A binder for this site has to cover exposed hydrophobic side chains while accommodating the charged and polar groups scattered among them. The target is a prophage protein from Bacillota, possibly just one domain of it. Its helical M54, I57 and L61 lie beside strands carrying V88, Y96 and W105, with D90 and R91 adding opposite charges.

The target sequence: MLKVNGVVIATPKTFKVTISDLDGESNRNAKGELIRDRIAVKRKLECEWPPLTMAEISAILQAVKDIYFQVEYPDPMEGTMVTKTFYVGDRTSPMYRNNNGNILWEGLSMNFIEK

The starting design was a 69-residue minibinder with two helices joined by a loop: SGKKKKKKETEEDLQKEQEEILEAIVEALRQALQNGDENDEEAQKKPQKLFEAWEEAREALAEAAEEEE

Backbone model:
Amino acid sequence: MLKVNGVVIATPKTFKVTISDLDGESNRNAKGELIRDRIAVKRKLECEWPPLTMAEISAILQAVKDIYFQVEYPDPMEGTMVTKTFYVGDRTSPMYRNNNGNILWEGLSMNFIEK
Amino acid sequence: SGKKKKKKETEEDLQKEQEEILEAIVEALRQALQNGDENDEEAQKKPQKLFEAWEEAREALAEAAEEEE
């Protein structure tokens, strides 16, 4: 179960916690400076949703309206529910299908990247 | 209050733009539902274009955050 800023959103059909491996590499920022974050593991939450109702997809989009938001999620590294601050990275636009008057939004995906 | 409209083009201004874009996306999805015709390409395209605008706005916010911090 995921909560964004304390609001429960629809459960993804695929939910993956990926640990970003920036710690072994010396990257340059836009100004060319060498970035040496403490070698910290940063999470990326990869979310793909099943076909969603309008209410469900609206709630997801409303939940991420802030550029930075808190996500409460089960973290396999911590072994418990944790809350961390994220922003939306990659995303896909859904497509709707009208089947017998039931409109579902298919193909929504988002990656939440730890700030 | 928006902190007395500080008049800077800051993360706060860009965050408001993102919020407006996301609200527009939700409304476009709702309108597509009400007009409910899979053959209506304009109804399908409007949410897609707003998602693209959202992506561009987020990129602008990320660039501003690097410079404003």

Every structure and every effect on binding described here was computed by a predictive model, and none was measured. Substitutions always refer to the binder, and each variant was built on and compared with the current lead.

The first variant combined P to I at position 47 with A to I at position 65, both in the second helix. P47 had only grazed target S93, and A65 had no consistent partner. This variant was predicted to bind better and became the current lead. I47 packed against target W105, while I65 stayed out of contact. Replacing proline may have both steadied the helix and added hydrophobic surface, although the substitutions were not tested separately.

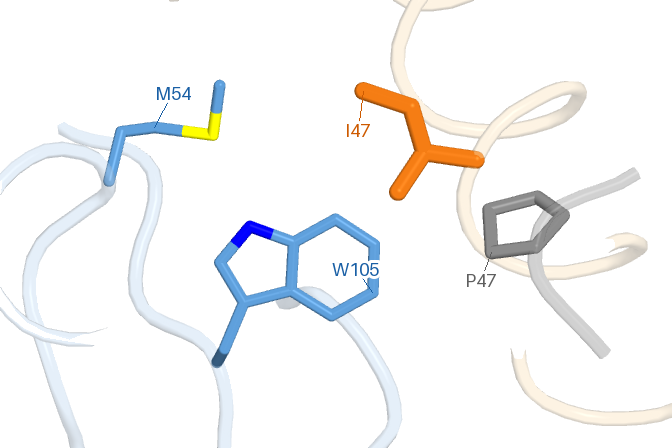
P to I at position 47 near target M54 and W105, with the old side chain gray, the new one orange and target residues blue. These views use one predicted model apiece and draw its polar contacts as dashes; the text goes by what most predictions agree on, which may be fewer bonds.

Next came Q to I at position 18, in the first helix, and E to W at position 38, in the loop. Q18 had hydrogen-bonded to target R91, while E38 had brushed M54 and I103. The pair was predicted to be very harmful. The model could not place the binder reliably, so no new contacts could be read, but isoleucine cannot supply glutamine's hydrogen bond.

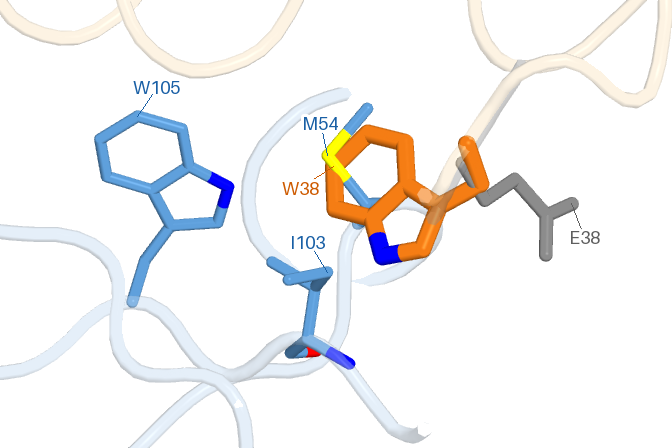
E to W at position 38, overlaid on the earlier pose, near target M54, I103 and W105.

R to D at position 30 was paired with E to A at position 56. R30 had lightly touched target Q62, and E56 had no regular contact. The variant was expected to be a weaker binder. D30 only skimmed target M54, and A56 made no lasting contact. Binder W54 lost target V88, but the contacts offered no clear explanation.

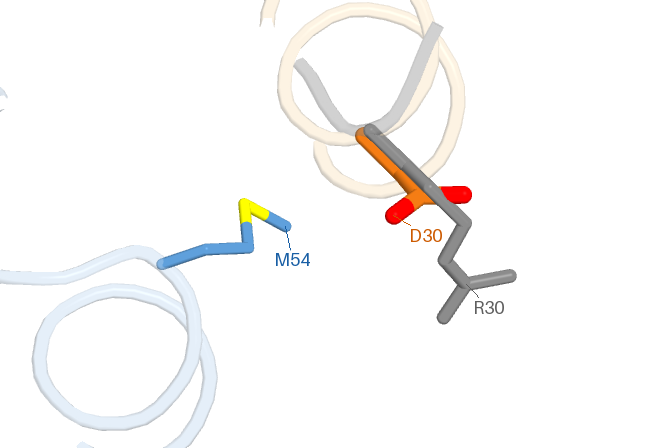
R to D at position 30 near target M54, with the old binder overlaid on the new pose.

L29, in the first helix, rested on target M54, I57 and S58. L to F at position 29 was tried with E to N at position 38, the lightly engaged loop site. Together they were predicted to destabilize the complex. F29 kept leucine's partners and reached W105, while N38 had none. Binder V26 lost target L61 and W54 lost V88, suggesting that the larger ring disturbed packing elsewhere.

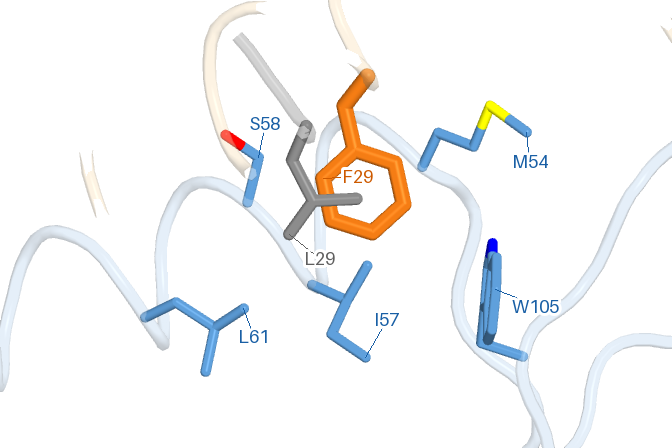
L to F at position 29 among target M54, I57, S58, L61 and W105.

Another variant made L to N at position 29 and I to F at position 47, changing the residues that faced the target helix and W105, respectively. It was predicted to bind much worse. N29 retained only M54, while F47 touched P94 and W105. Binder R58 gained hydrogen bonds to the target backbone, but these apparently could not offset a polar amide on a hydrophobic patch, extra bulk at 47, or both.

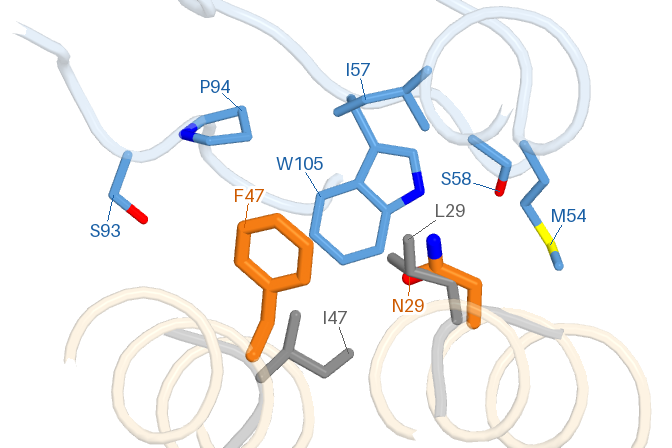
L to N at position 29 and I to F at position 47, with the old binder overlaid on the new pose, near target M54, I57, S58, S93, P94 and W105.

E to V at position 19 and L to M at position 33 altered opposite ends of the first helix. E19 had lain against target I67, and L33 against M54 and A55. The pair was predicted to be harmless but no improvement, and was not kept. V19 added K65, and M33 preserved leucine's contacts. Small gains along this helix may have balanced binder W54's loss of target L61 and V88.

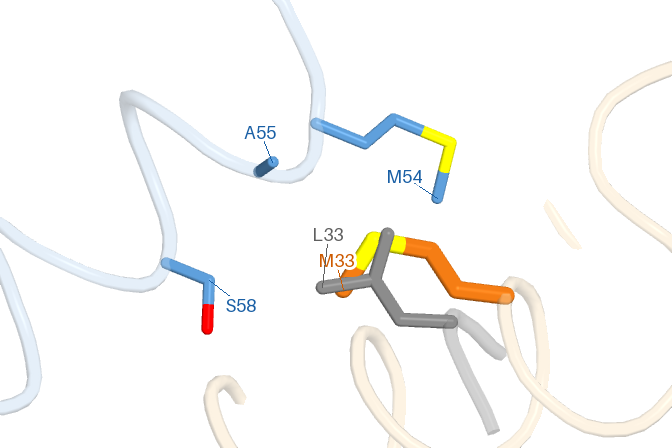
L to M at position 33 beside target M54, A55 and S58.

The residues bordering target M54 were then changed together, with L to I at position 33 and E to W at position 38. Binding was predicted to be worse. I33 traded A55 for I103, and W38 packed on Y96 and I103, while binder W54 lost target L61. Added contact near the loop may have come at the expense of the fit farther along.

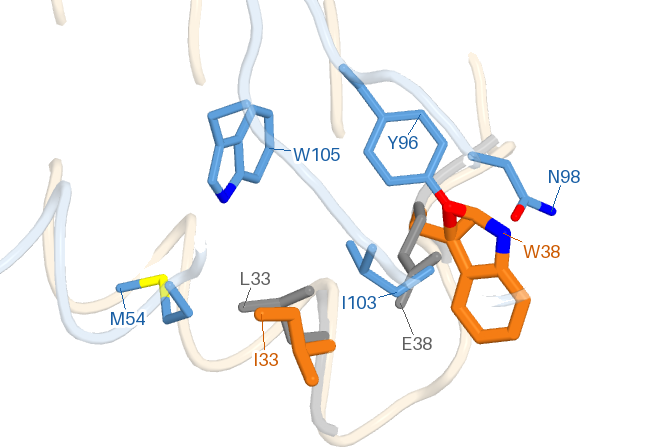
L to I at position 33 and E to W at position 38, with the old binder overlaid on the new pose, near target M54, Y96, N98, I103 and W105.

Q to E at position 18 changed the hydrogen-bond partner of target R91, and L to T at position 22 changed a residue lying on L61 and K65. This variant was expected to be a weaker binder. E18 made no persistent contact, despite a charge that might have attracted arginine. T22 kept both neighbors but probably covered them less well.

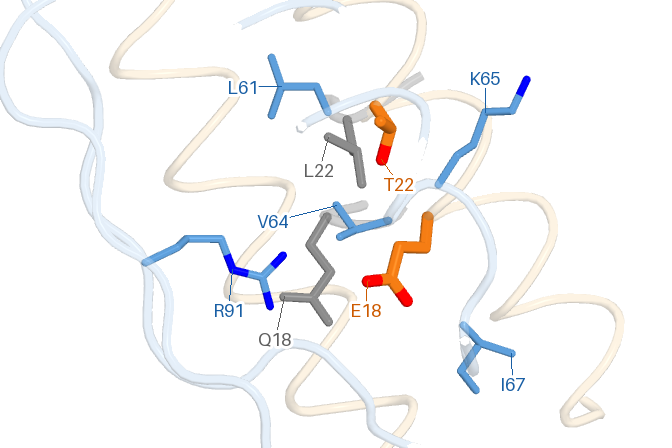
Q to E at position 18 and L to T at position 22 near target L61, V64, K65, I67 and R91.

In the second helix, Q to L at position 48 accompanied F to Y at position 51. Q48 had packed on target M95, Y96 and W105 and hydrogen-bonded to the Y96 backbone. F51 had sat among I57, L61, S93, P94 and W105. The substitutions were predicted to destabilize the complex greatly. L48 merely grazed S93, and Y51 shifted toward R91 and T92, leaving I57, L61 and W105. Both the lost backbone bond and the displaced ring could have contributed.

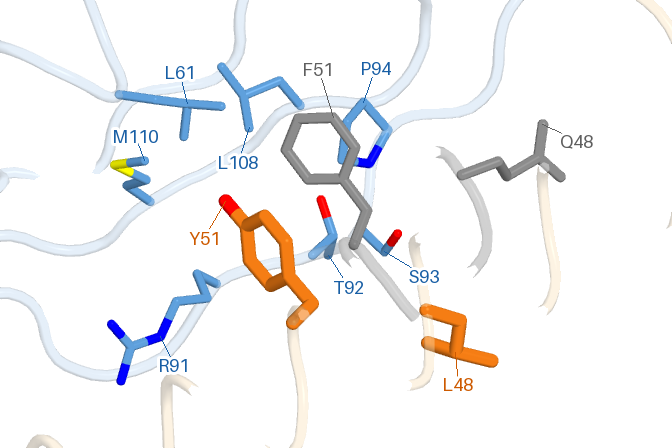
Q to L at position 48 and F to Y at position 51 near target L61, R91, T92, S93, P94, L108 and M110.

F to D at position 51 and W to E at position 54 replaced that same phenylalanine and its aromatic neighbor. Binder W54 had packed on target L61, V88, R91 and M110. The variant was predicted to bind far worse, and no dependable pose emerged. Burying carboxylates against this largely nonpolar surface would probably be costly.

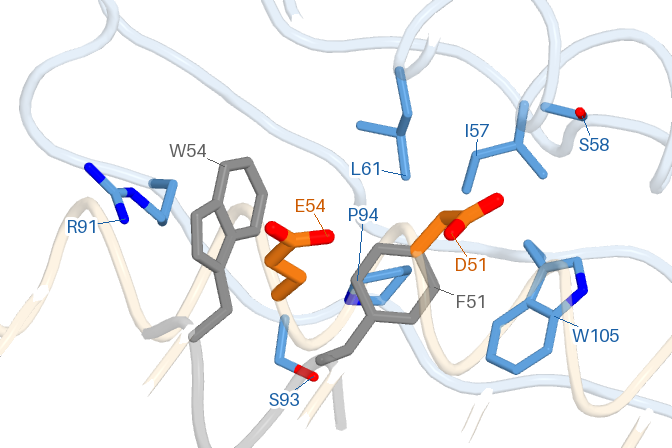
F to D at position 51 and W to E at position 54, overlaid on the earlier pose, near target I57, S58, L61, R91, S93, P94 and W105.

I to T at position 47 was combined with F to Y at position 51. Both original residues had touched target W105. The combination was predicted to be very harmful, and its placement was uncertain. Each substitution introduced a hydroxyl, plausibly a poor match for this hydrophobic region.

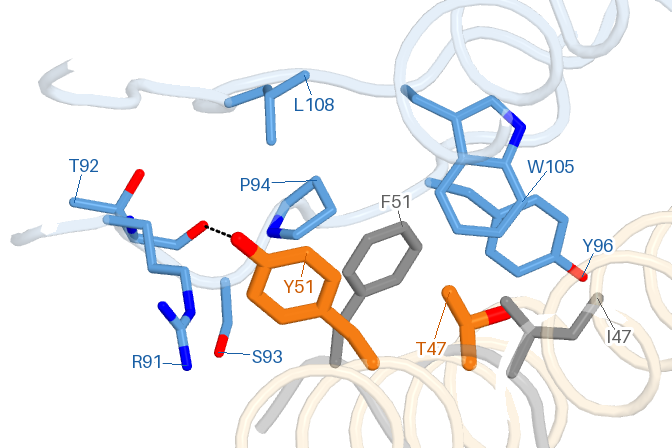
I to T at position 47 and F to Y at position 51 near target R91, T92, S93, P94, Y96, W105 and L108.

F to Y at position 51 also appeared with E to R at position 41, where glutamate had only brushed target Y96. A much weaker binder was predicted. R41 found no stable partner. Y51 hydrogen-bonded to the backbone of target T92 but again left I57, L61 and W105. Tyrosine was never tested alone, yet its recurring pattern suggested that the hydroxyl kept the ring out of phenylalanine's hydrophobic seat.

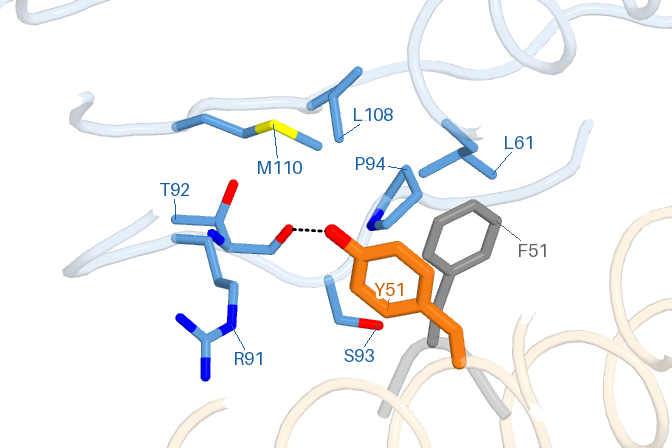
F to Y at position 51 near target L61, R91, T92, S93, P94, L108 and M110.

F to A at position 51 and W to Y at position 54 changed the rings flanking target L61 without adding charge. This variant was predicted to bind far worse and yielded no trustworthy pose. The smaller side chains presumably left too much of the surface uncovered.

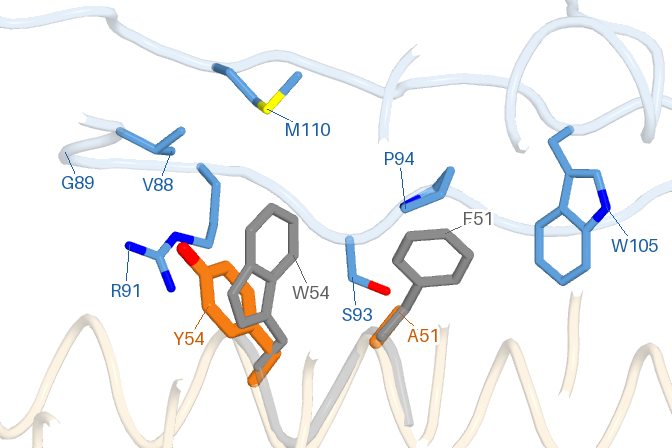
F to A at position 51 and W to Y at position 54, overlaid on the earlier pose, near target V88, G89, R91, S93, P94, W105 and M110.

L to V at position 29 came next, with Q to L at position 44. L29 had contacted target M54, I57 and S58, and Q44 had contacted M54, Y96, I103 and W105. Predicted binding was essentially unchanged, so the current lead stayed. V29 held only S58, while L44 packed on M54, Y96 and I103. A better hydrophobic match at 44 may have offset reduced coverage at 29.

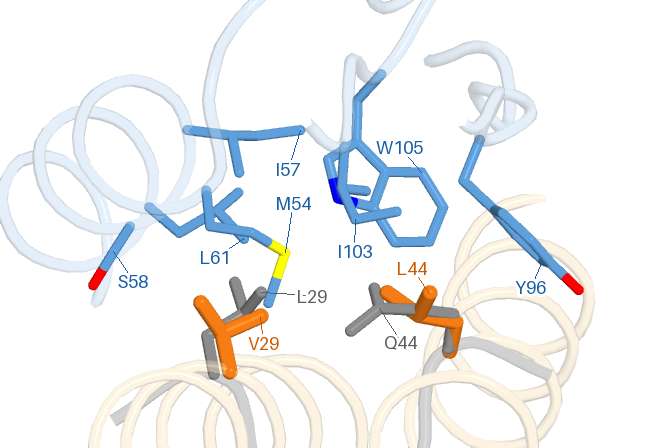
L to V at position 29 and Q to L at position 44 near target M54, I57, S58, L61, Y96, I103 and W105.

L to V at position 29 was then paired with R to E at position 30, next along the helix, where arginine had skimmed target Q62. The pair was predicted to be harmful. E30 hydrogen-bonded to Q62, but V29 missed I57, and binder W54 lost target L61 and V88. New polar contacts seemed a poor exchange for that packing.

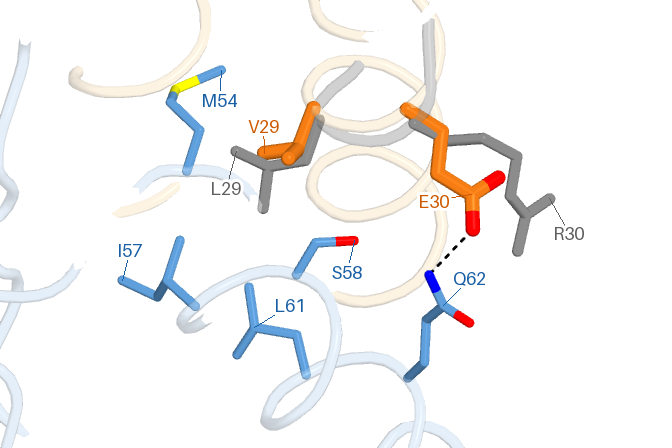
L to V at position 29 and R to E at position 30 near target M54, I57, S58, L61 and Q62.

V to I at position 26 joined Q to L at position 44. V26 had packed on target L61 and Q62, and Q44 on the patch around Y96. These substitutions were predicted to stabilize the complex, and both entered the current lead. I26 extended to target K65, while L44 again lay on M54, Y96 and I103. Each plausibly improved nonpolar coverage, though their shares could not be separated.

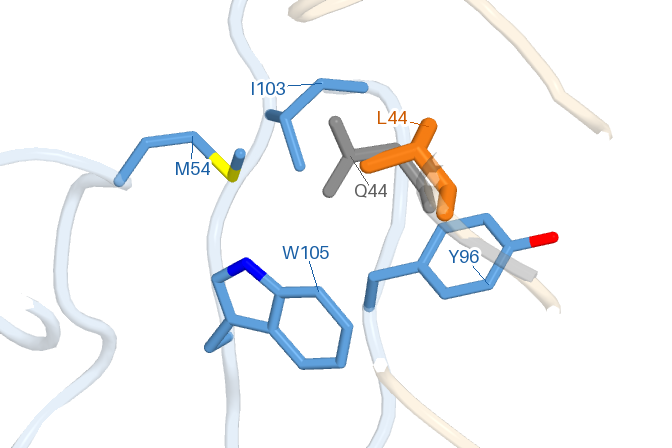
Q to L at position 44 beside target M54, Y96, I103 and W105.

R to Q at position 58 was tried with A to Q at position 62, a binder site with no regular contact. R58 had packed along target G89, D90 and R91, forming a salt bridge with D90 but sitting near the like charge of R91. The variant was predicted to bind better and became the current lead. Q58 hydrogen-bonded to R91, while binder Q62 stayed unengaged. Exchanging repulsion for a hydrogen bond may have outweighed the lost salt bridge.

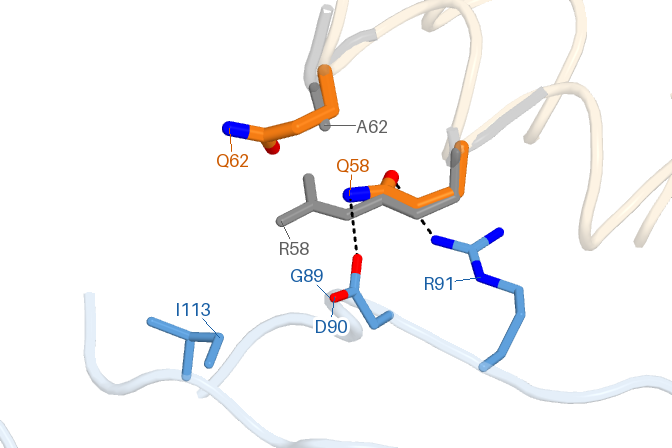
R to Q at position 58 and A to Q at position 62 near target G89, D90, R91 and I113.

Q to W at position 18 and K to T at position 45 replaced a hydrogen-bond partner of target R91 and a residue grazing Y96. The result was expected to be a much weaker binder. W18 packed on target I67 and V88, T45 still grazed Y96, and binder W54 lost V88. Like the other variants changed at 18, this one gave up glutamine's bond to R91, a plausible shared cost.

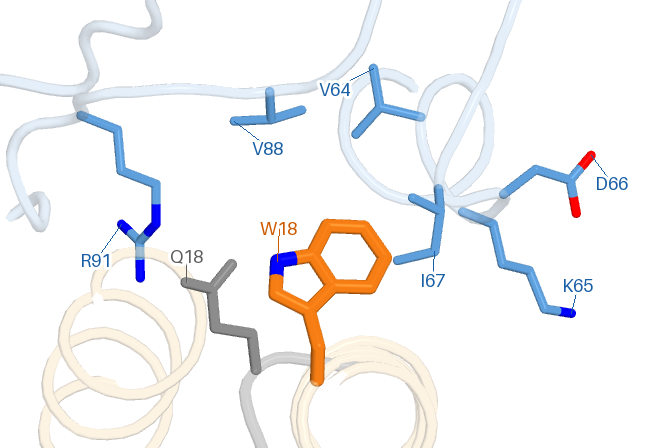
Q to W at position 18 near target V64, K65, D66, I67, V88 and R91.

E to R at position 52 was combined with Q to M at position 58. E52 had lightly touched target S93, and Q58 had hydrogen-bonded to R91. The pair was predicted to be very harmful. R52 remained marginal, while M58 packed on V88 and R91 without a hydrogen bond. Binder Q18 also lost its bond to R91, which may have left that arginine short of polar partners.

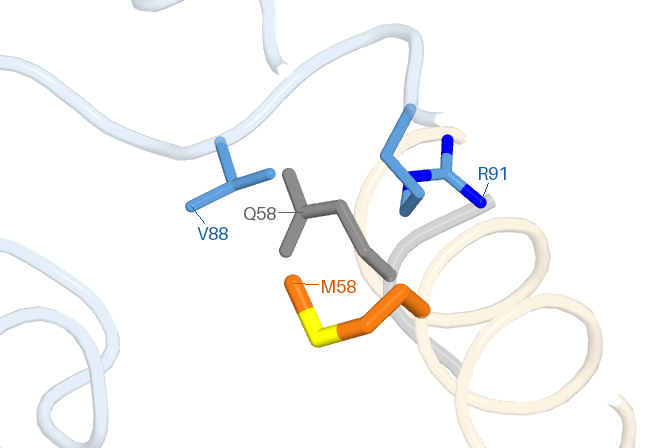
Q to M at position 58 near target V88 and R91, with the old binder overlaid on the new pose.

The best design overall carried I26, L44, I47, Q58, Q62 and I65. It had a confidently modelled interface and was predicted to bind far better than the starting design.

Its sequence: SGKKKKKKETEEDLQKEQEEILEAIIEALRQALQNGDENDEEALKKIQKLFEAWEEAQEALQEAIEEEE

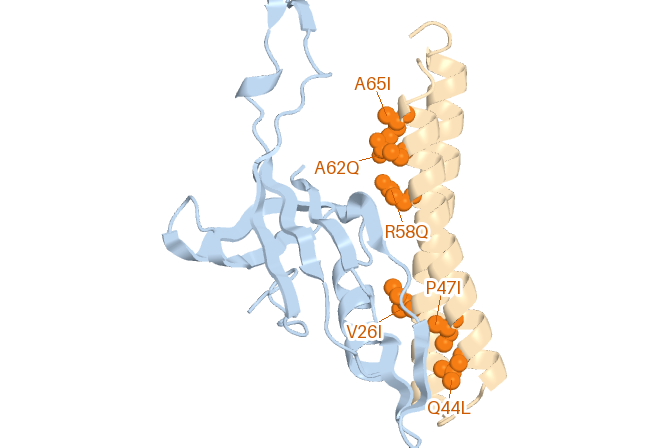
The final complex, with the target pale blue, the binder pale orange and side chains that differ from the start as orange spheres.

The predictions favored a hydrophobic center with neutral polar partners at its edge, although every inference came from paired substitutions. Binder F51 and W54 formed that center, covering target I57, L61, V88, P94, W105 and M110. Around them, the favored side chains were aliphatic: L22, I26, L29 and L33 along the target helix, L44 on M54, Y96 and I103, and I47 on W105. Glutamine suited binder positions 18 and 58, which hydrogen-bonded to target R91, and position 48, which bonded to the target backbone.

The predictions argued against a hydroxyl at 51, charged or smaller residues at 51 and 54, new aromatic bulk at 18, 29, 38 or 47, and a positive charge at 58 beside target R91. Extra contacts were generally not predicted to help when they came with looser packing of the binder's central rings.